# Designing a nanobody against a GNAT family protein

The target is a GNAT family protein from Actinomycetes.

Target sequence: MAPITVRPIHADEWERVRELRLRAVQDPVAAMAFVDSVEHTTALPDMFWRDRAAGGSDDAGDAATARQFITEDGSGTWIGTATGLRERAGDDDFEGRPVHVDGCAVVGVYVAPEHRGHGVVGALVDAIGAWAAAPVRLTVHARNARAIRGYEKAGFTVVGDEFPGTLGPTLDMRRS

Starting nanobody, numbered sequentially along its chain: EVQLVESGGGLVQAGGSLRLSCVASGIRLSRLGSAWYRQPPGNERDWVATIEYIFTYYADSVKGRFTVSRDNAKNTLYLQMNSLEPEDTATYYCWDGYYDIWGQGTLVTVSS

Here is the predicted structure of the unmutated complex.
């Protein structure tokens, strides 16, 4: 069994961040998690990727509002990613809904097809929760049964009612 | 029907300010990614600014002068353009990442 490590990205890894996004946008199972086409993603300049990587990196400091985590196999290949976004009571979340308690949203979840079902999501969410020192939540399309089951295995439960999100009927899931 | 409609362009003196708006209908502008691009006369369309979730990103040529924002209640993307320069003259387009669609554009002309 190849070891899997979980860590935040570094700002200088922006090329690898771009490459992983390109893999994710081409994967039909992952398409709902990533808002881009291959054409648009390849057209973004290096500066965009440098800034995006820096903002989600360990170089941004522990008080930063975001942190992107990746998983590596034993060869250093990136096999999964997820990003934590800090949430503050009194602000709106990224769907425009009020945030009532401080917490952390998990977004941008991608796991390479050959590594799905092997605890990668759970490891990423554990790292995000530790970084945020806060409960974690995510949103998922209400009819994406596969994703919901995967998040349930990672310790999430559905909370509250469906709401109309960007991609249609959407559920919150939370892990304490 | 899904569309994006830009407005707020016009003629402005160098050093001035404008605020562009992009109103979406048929979709919700959301967390996923929205951007402004511009096409200077006779040139290719260039990236200007992106908002993704709660993060904003800017081309070097506009950093510190332009601010992208989103009003989810009004389903509107904004671009506040300050300290305008003649080189900012272009047709400005908004873009929605989920539907991969563009607005019709709004012309900004910055005179010397």
């Amino acid at each position: 069994m190849a070891p899997i490590t979980v860590r935040p990205i570094h700002a200088d890894e922006w090329e690898r961040v771009r490459e992983l996004r390109l893999r994710a946008v081409q994967d039909p199972v992952a398409a709902m998690a990533f808002v881009d086409s291959v054409e648009h993603t390849t057209a973004l300049p290096d500066m965009f990727w440098r800034d995006r990587a820096a903002g989600g990196s360990d170089d941004a400091g522990d008080a930063a509002t975001a942190r992107q985590f990746i998983t590596e196999d034993g060869s250093g290949t990136w096999i999964g990613t997820a990003t934590g976004l800090r949430e503050r009571a009194g602000d709106d979340d990224f769907e425009g809904r009020p945030v009532h308690v401080d917490g952390c949203a998990v977004v941008g979840v991608y796991v390479a097809p050959e590594h799905r079902g092997h605890g990668v999501v759970g490891a990423l969410v554990d790292a995000i929760g530790a970084w945020a020192a806060a409960p974690v939540r995510l949103t998922v399309h209400a009819r994406n049964a596969r994703a919901i089951r995967g998040y349930e295995k990672a310790g999430f439960t559905v909370v509250g009612d469906e709401f109309p999100g960007t991609l249609g009927p959407t559920l919150d899931m939370r892990r304490s | 029907e899904v569309q994006l409609v830009e407005s707020g362009g016009g003629l402005v003196q160098a050093g001035g300010s404008l605020r562009l708006s992009c109103v979406a209908s048929g979709i919700r502008l959301s967390r996923l990614g929205s951007a402004w691009y511009r096409q200077p006369p006779g040139n290719e369309r260039d990236w200007v600014a992106t908002i993704e979730y709660i993060f904003t990103y800017y081309a070097d040529s506009v950093k510190g002068r332009f601010t992208v924002s989103r009003d989810n209640a009004k389903n509107t993307l904004y671009l506040q353009m300050n300290s305008l320069e003649p080189e900012d003259t272009a047709t400005y387009y908004c873009w929605d990442g989920y539907y991969d669609i563009w607005g019709q554009g709004t012309l900004v002309t910055v005179s010397s």

All structures here are modelled, so read every effect on binding as a prediction rather than a measurement.

## Design 1

Is predicted binding weaker or stronger with L to I at position 32 of the binder?

Neither, and the starting design remains the parent. In CDR1, L32 rests against target V35, T166 and L167. Isoleucine has the same size but branches nearer the backbone, and here it touches target F34 and V35. One set of largely nonpolar contacts seems to be worth about as much as the other.

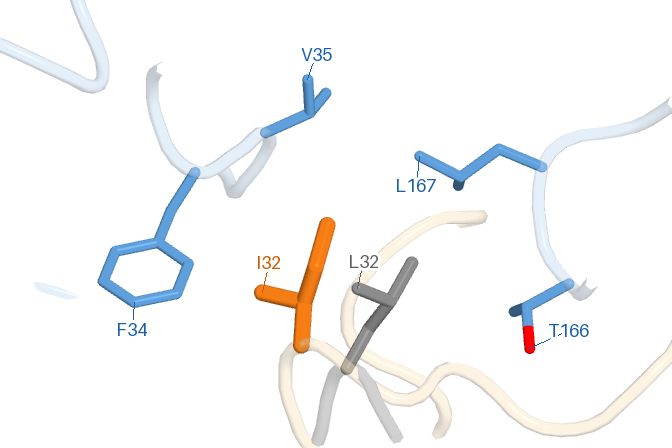
L to I at position 32, with the old side chain in gray, the new one in orange, and target F34, V35, T166 and L167 in blue. Each close-up shows one of several predicted models, with close polar atoms joined by dashes; only those that persist from model to model count as bonds in the text.

## Design 2

Would Y to F at position 57 tighten or loosen the modelled grip on the target?

Probably neither, so the parent stays. This CDR2 ring lies against target F48, D51 and R52 with or without its hydroxyl, which suggests that the hydroxyl is dispensable. Elsewhere, binder E52 gains packing against target R52, while binder D100 comes near the like charge of target E39.

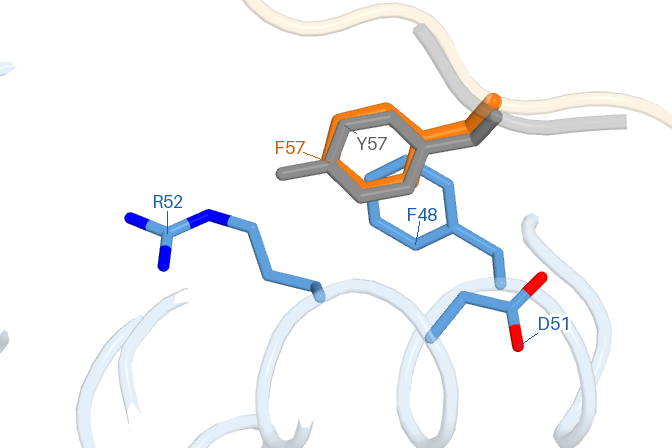
Y to F at position 57, beside target F48, D51 and R52.

## Design 3

How does predicted binding shift, if at all, with Y to R at position 53?

It shifts sharply downward, and the replacement is dropped. The parent's Y53, in CDR2, sits against a hydrophobic patch formed by target L85, F94 and V107. With arginine, the binder cannot be placed reliably. A likely reason is that a charged group gives up favorable contact with water on entering such a patch and gets little in return.

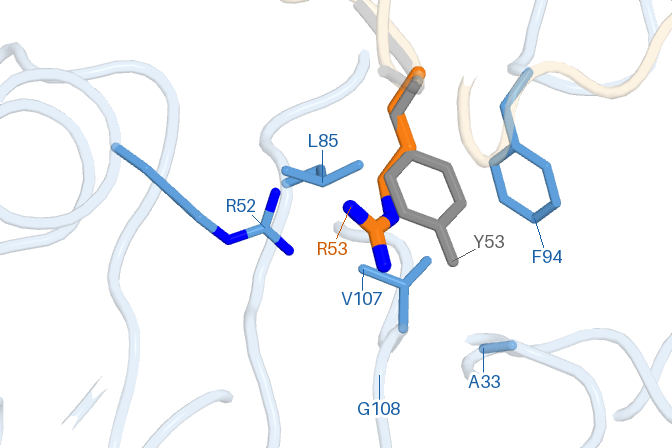
Y to R at position 53, with target residues including L85, F94 and V107.

## Design 4

Weaker or stronger in the model: the binder with L to Y at position 32?

Neither, and the parent is unchanged. Tyrosine meets the same target residues as leucine: V35, T166 and L167. This CDR1 site apparently has room for an aromatic ring, but the extra bulk finds no new partner.

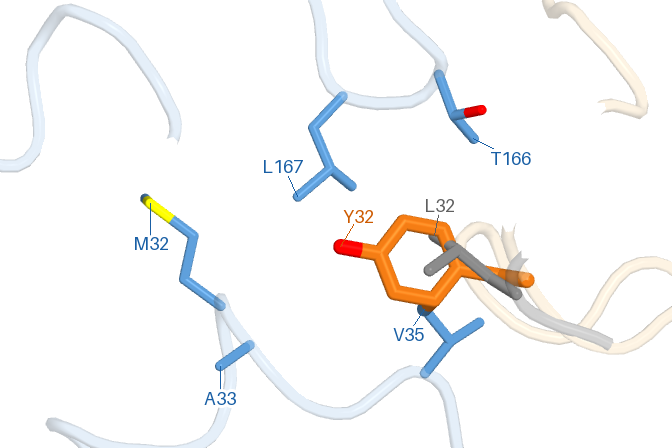
L to Y at position 32, with target residues including V35, T166 and L167.

## Design 5

Would E to F at position 52 be expected to tighten or loosen the binder's hold?

Loosen it greatly, so the parent keeps its glutamate. Binder E52, in CDR2, forms salt bridges with target R21 and R52. Phenylalanine has no negative charge to offer these arginines, and no dependable bound arrangement emerges. Losing the charge pairing is the likely cause, though the bulky ring may also fit poorly.

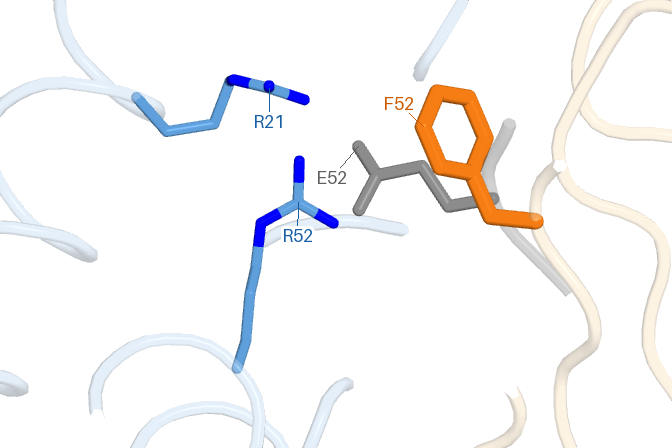
E to F at position 52, beside target R21 and R52.

## Design 6

What happens to computed binding with E to Y at position 52 and F to L at position 55 together?

It falls steeply, and the pair is discarded. In the parent's CDR2, E52 pairs with target R21 and R52, while F55 leans on target A66 and L85. The new complex is too uncertain for its contacts to be read. Removing the negative charge again is a plausible cause, but this design alone cannot separate the two replacements.

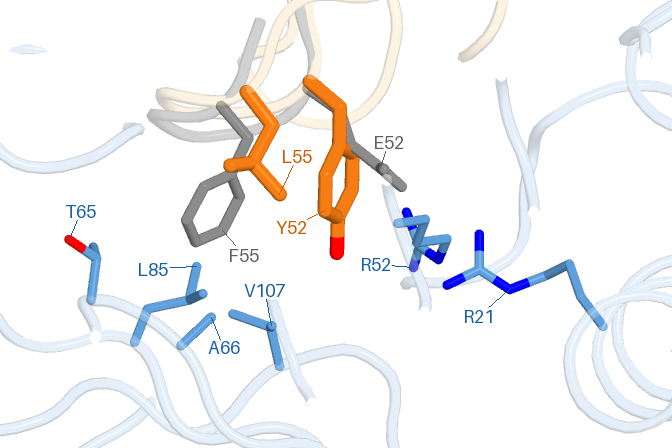
E to Y at position 52 and F to L at position 55, with target residues including R21, R52, A66 and L85.

## Design 7

Is the binder predicted to be weaker or stronger with F to L at position 55 alone?

Stronger, and this design becomes the parent. Leucine keeps the contacts with target A66 and L85 and adds T65. Binder W47 also gains contact with target M47, and binder I54 with target F94. A smaller, branched hydrophobic side chain may settle into this surface better than a flat ring. The result also points to the replacement at position 52 as the source of the loss in design 6.

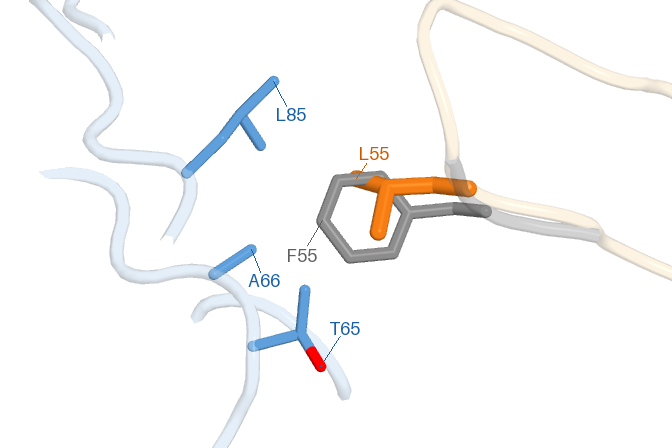
F to L at position 55, beside target T65, A66 and L85.

## Design 8

Does Y to T at position 57 tighten or loosen the predicted grip?

It loosens it, so tyrosine stays. Threonine still touches target F48 and D51, but it hydrogen bonds to target R52 where the ring packed against it, and binder L55 loses target T65. Since phenylalanine is tolerated here, the broad aromatic surface seems to be what matters, and a new hydrogen bond does not make up for it.

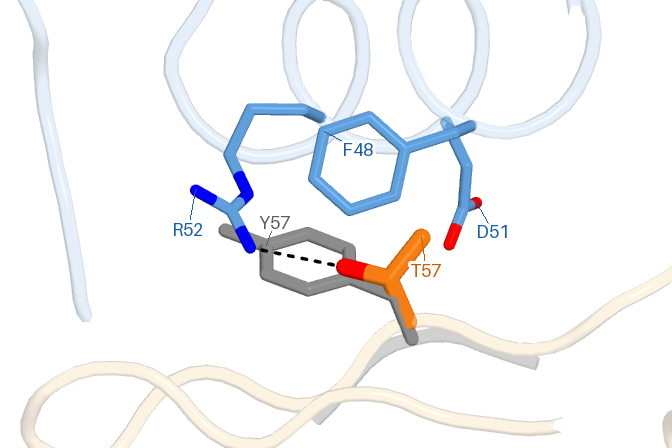
Y to T at position 57, beside target F48, D51 and R52.

## Design 9

Which way, if any, does modelled binding move with L to R at position 55?

Downward, and the parent keeps leucine. Binder L55 fits against target T65, A66 and L85. Arginine retains only A66 of these, while making a hydrogen bond to the backbone of target R52. Nonpolar packing appears more valuable here than a polar bond, with leucine the best fit of the side chains tried.

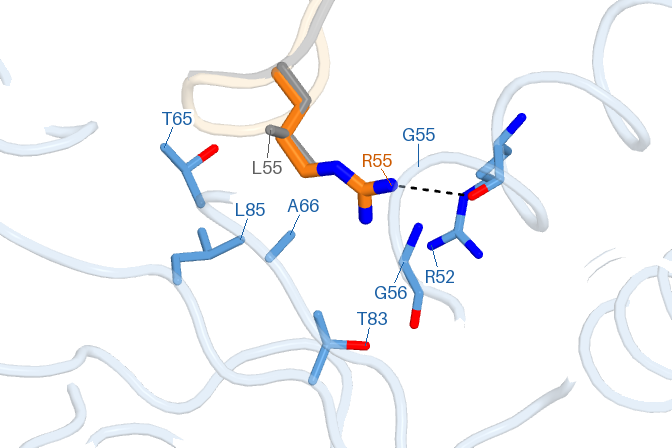
L to R at position 55, with target residues including R52, T65, A66 and L85.

## Design 10

Weaker or stronger, by prediction: the binder with L to V at position 32 and Y to I at position 53?

Much weaker, and neither replacement is kept. In the parent, L32 touches target V35, T166 and L167, while Y53 covers target L85, F94 and V107 and hydrogen bonds to the backbone of target A33. The altered binder has no trustworthy placement. Both new side chains are hydrophobic but smaller, so they may leave space unfilled, though the loss cannot be assigned to either one.

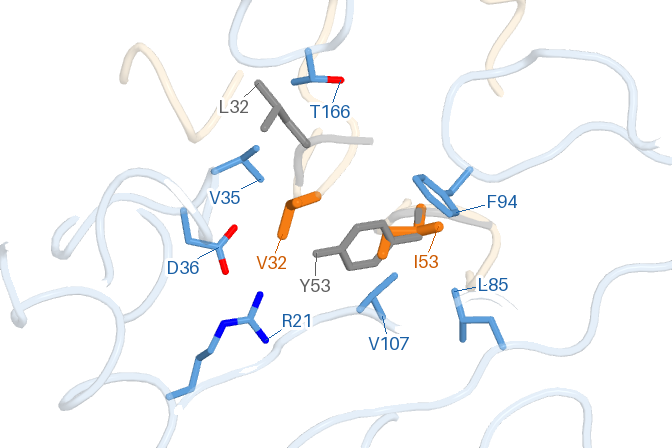
L to V at position 32 and Y to I at position 53, with target residues including V35, L85, F94, V107 and T166.

## Design 11

Would L to I at position 32, together with G to L at position 33, tighten or loosen the computed grip?

Tighten it, and both replacements pass into the new parent. Binder I32 keeps leucine's contacts with target V35, T166 and L167. Next to it in CDR1, G33 has no lasting contact, whereas L33 reaches target V35 and D36. Binder R31 gains packing against target E95 but loses a hydrogen bond to target T139, and framework R70 gains one to the backbone of target F94.

The added surface at position 33 is a plausible explanation, since isoleucine alone changes little in design 1. However, L33 is not tested alone, so the credit belongs to the pair.

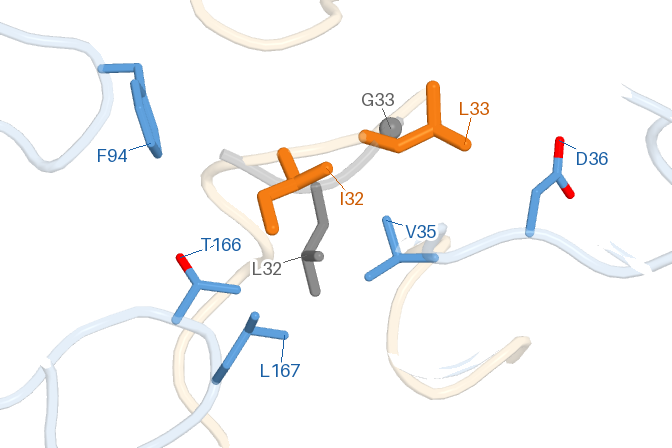
L to I at position 32 and G to L at position 33, with target residues including V35, D36, T166 and L167.

## Design 12

How is binding expected to shift, if at all, with S to G at position 30?

It doesn't shift appreciably, and the parent stays. In CDR1, S30 only grazes target V35 and T166, and glycine makes no persistent contact. Binder R31 picks up a hydrogen bond to the backbone of target E95. The serine side chain seems to contribute little in this parent.

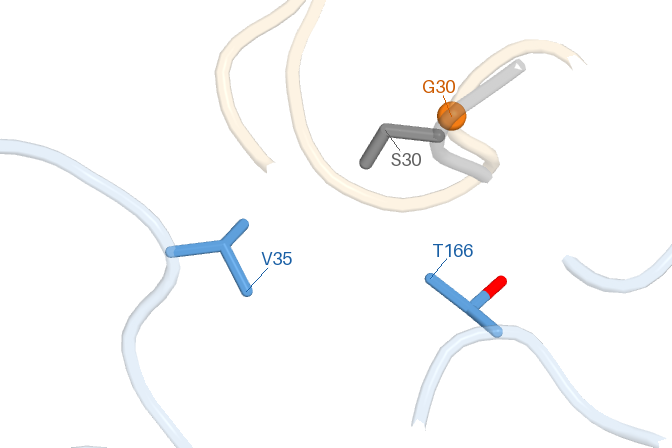
S to G at position 30, beside target V35 and T166.

## Design 13

Is modelled binding weaker or stronger with G to A at position 97?

Stronger, making this design the parent. In CDR3, G97 merely brushes target V35 and D36, while alanine packs against V35. Binder R28 gains a salt bridge to target E95, the backbone of binder Y58 hydrogen bonds to target D51, and binder N72 bonds to the backbone of target F94. Contacts from binder W47 to target L44 and from binder W95 to target D36 disappear.

The methyl group may fill a small gap and stiffen the loop, although the distant changes suggest that the whole binder also settles a little differently.

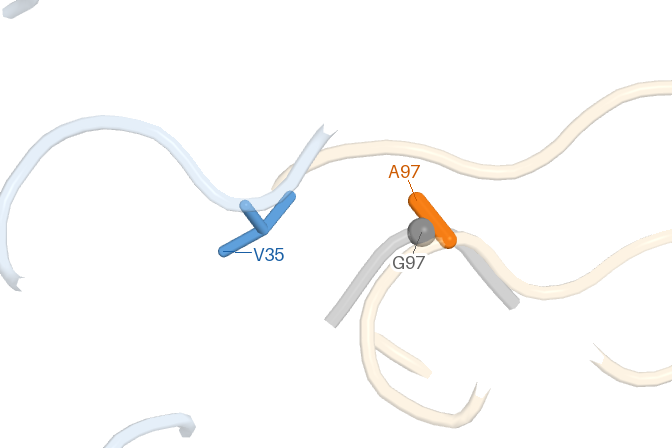
G to A at position 97, beside target V35.

## Design 14

Would R to L at position 31 tighten or loosen the predicted hold on the target?

Loosen it, so arginine remains. In CDR1, R31 lies along target F94 and E95, and its backbone hydrogen bonds to target T166. Leucine touches E95 and T166 but lacks that bond and the F94 contact. Binder R70 and N72 also lose their bonds to the F94 backbone, although binder A97 gains target D36. Arginine's long reach may help organize the contacts around F94.

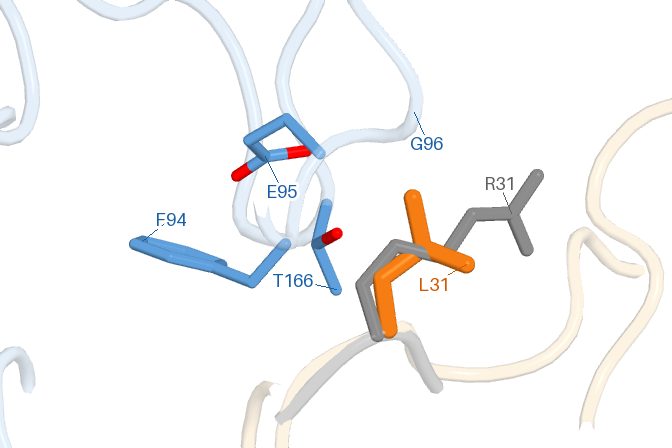
R to L at position 31, beside target F94, E95, G96 and T166.

## Design 15

How does computed binding respond to R to M at position 28 combined with Y to I at position 53?

It drops a long way, and the parent is retained. In CDR1, R28 forms a salt bridge with target E95 and hydrogen bonds to the backbone of target P164 and G165. Uncharged methionine only skims target P164, G165 and T166. Binder I53 still meets target L85, F94 and V107, as tyrosine does.

Elsewhere, binder I32 loses target T166, binder L33 loses target V35, and binder Y58 loses its bond to target D51, while binder R31 gains packing against target T166. The missing R28 bonds could explain the drop, but I53 also appears in design 10, and neither replacement is tested alone.

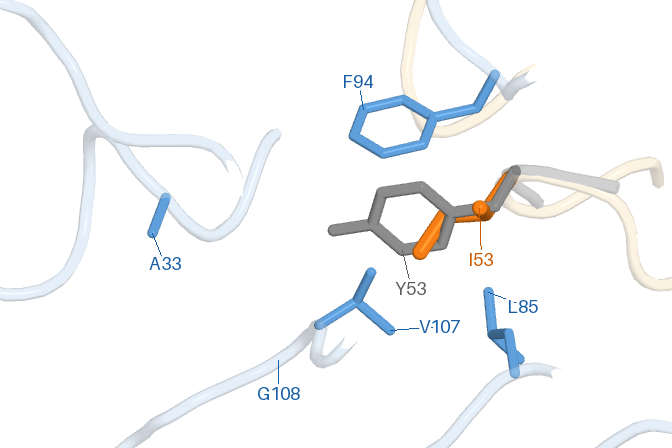
Y to I at position 53, with target residues including L85, F94 and V107.

## Design 16

Weaker or stronger in prediction: the binder with Y to W at position 98?

Neither, so tyrosine stays. In CDR3, Y98 rests on target L167, and the larger tryptophan reaches target V35 as well. Meanwhile, binder L33 loses its own contact with V35, and binder R28 loses its salt bridge to target E95. The gain and the losses may cancel.

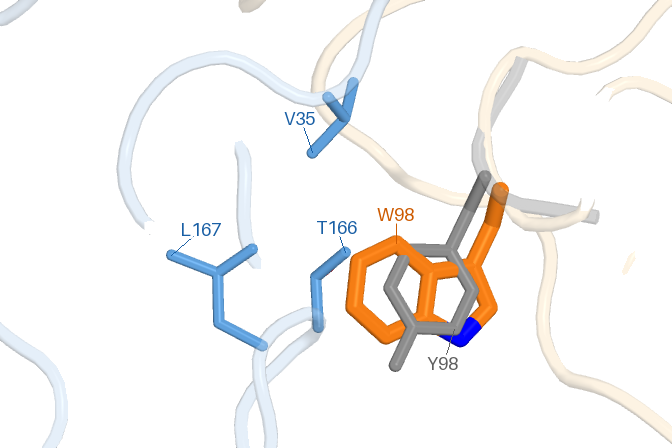
Y to W at position 98, beside target V35, T166 and L167.

## The resulting binder

Design 13 is the best overall. It carries L to I at position 32, G to L at position 33, F to L at position 55 and G to A at position 97. Its predicted binding is far better than that of the starting nanobody, and its interface is modelled with confidence.

Final sequence: EVQLVESGGGLVQAGGSLRLSCVASGIRLSRILSAWYRQPPGNERDWVATIEYILTYYADSVKGRFTVSRDNAKNTLYLQMNSLEPEDTATYYCWDAYYDIWGQGTLVTVSS

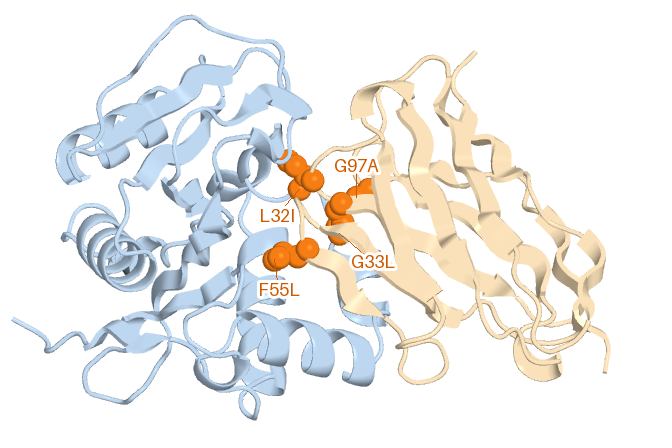
The whole final complex, with the target in pale blue, the binder in pale orange, and the side chains that differ from the start as orange spheres.

## What this target wants from a binder

In CDR2, the predictions favor a negative charge at position 52 facing target R21 and R52, and tyrosine at 53 against target L85, F94 and V107. They also favor a medium-sized aliphatic side chain, leucine, at 55 and an aromatic ring at 57.

In CDR1 and CDR3, they favor nonpolar packing around target V35, supplied by I32 with L33 and by the small A97. They support keeping arginine at 31 near target F94 and E95 and, less certainly, at 28. There is more freedom at position 32, which accepts leucine, isoleucine or tyrosine, while glycine at 30 and tryptophan at 98 make little difference.

The predictions argue against replacing E52 with an uncharged ring, putting arginine into the hydrophobic sites at 53 or 55, and trading the ring at 57 for a small polar side chain. Isoleucine at 53 is also suspect, though it appears only alongside other replacements.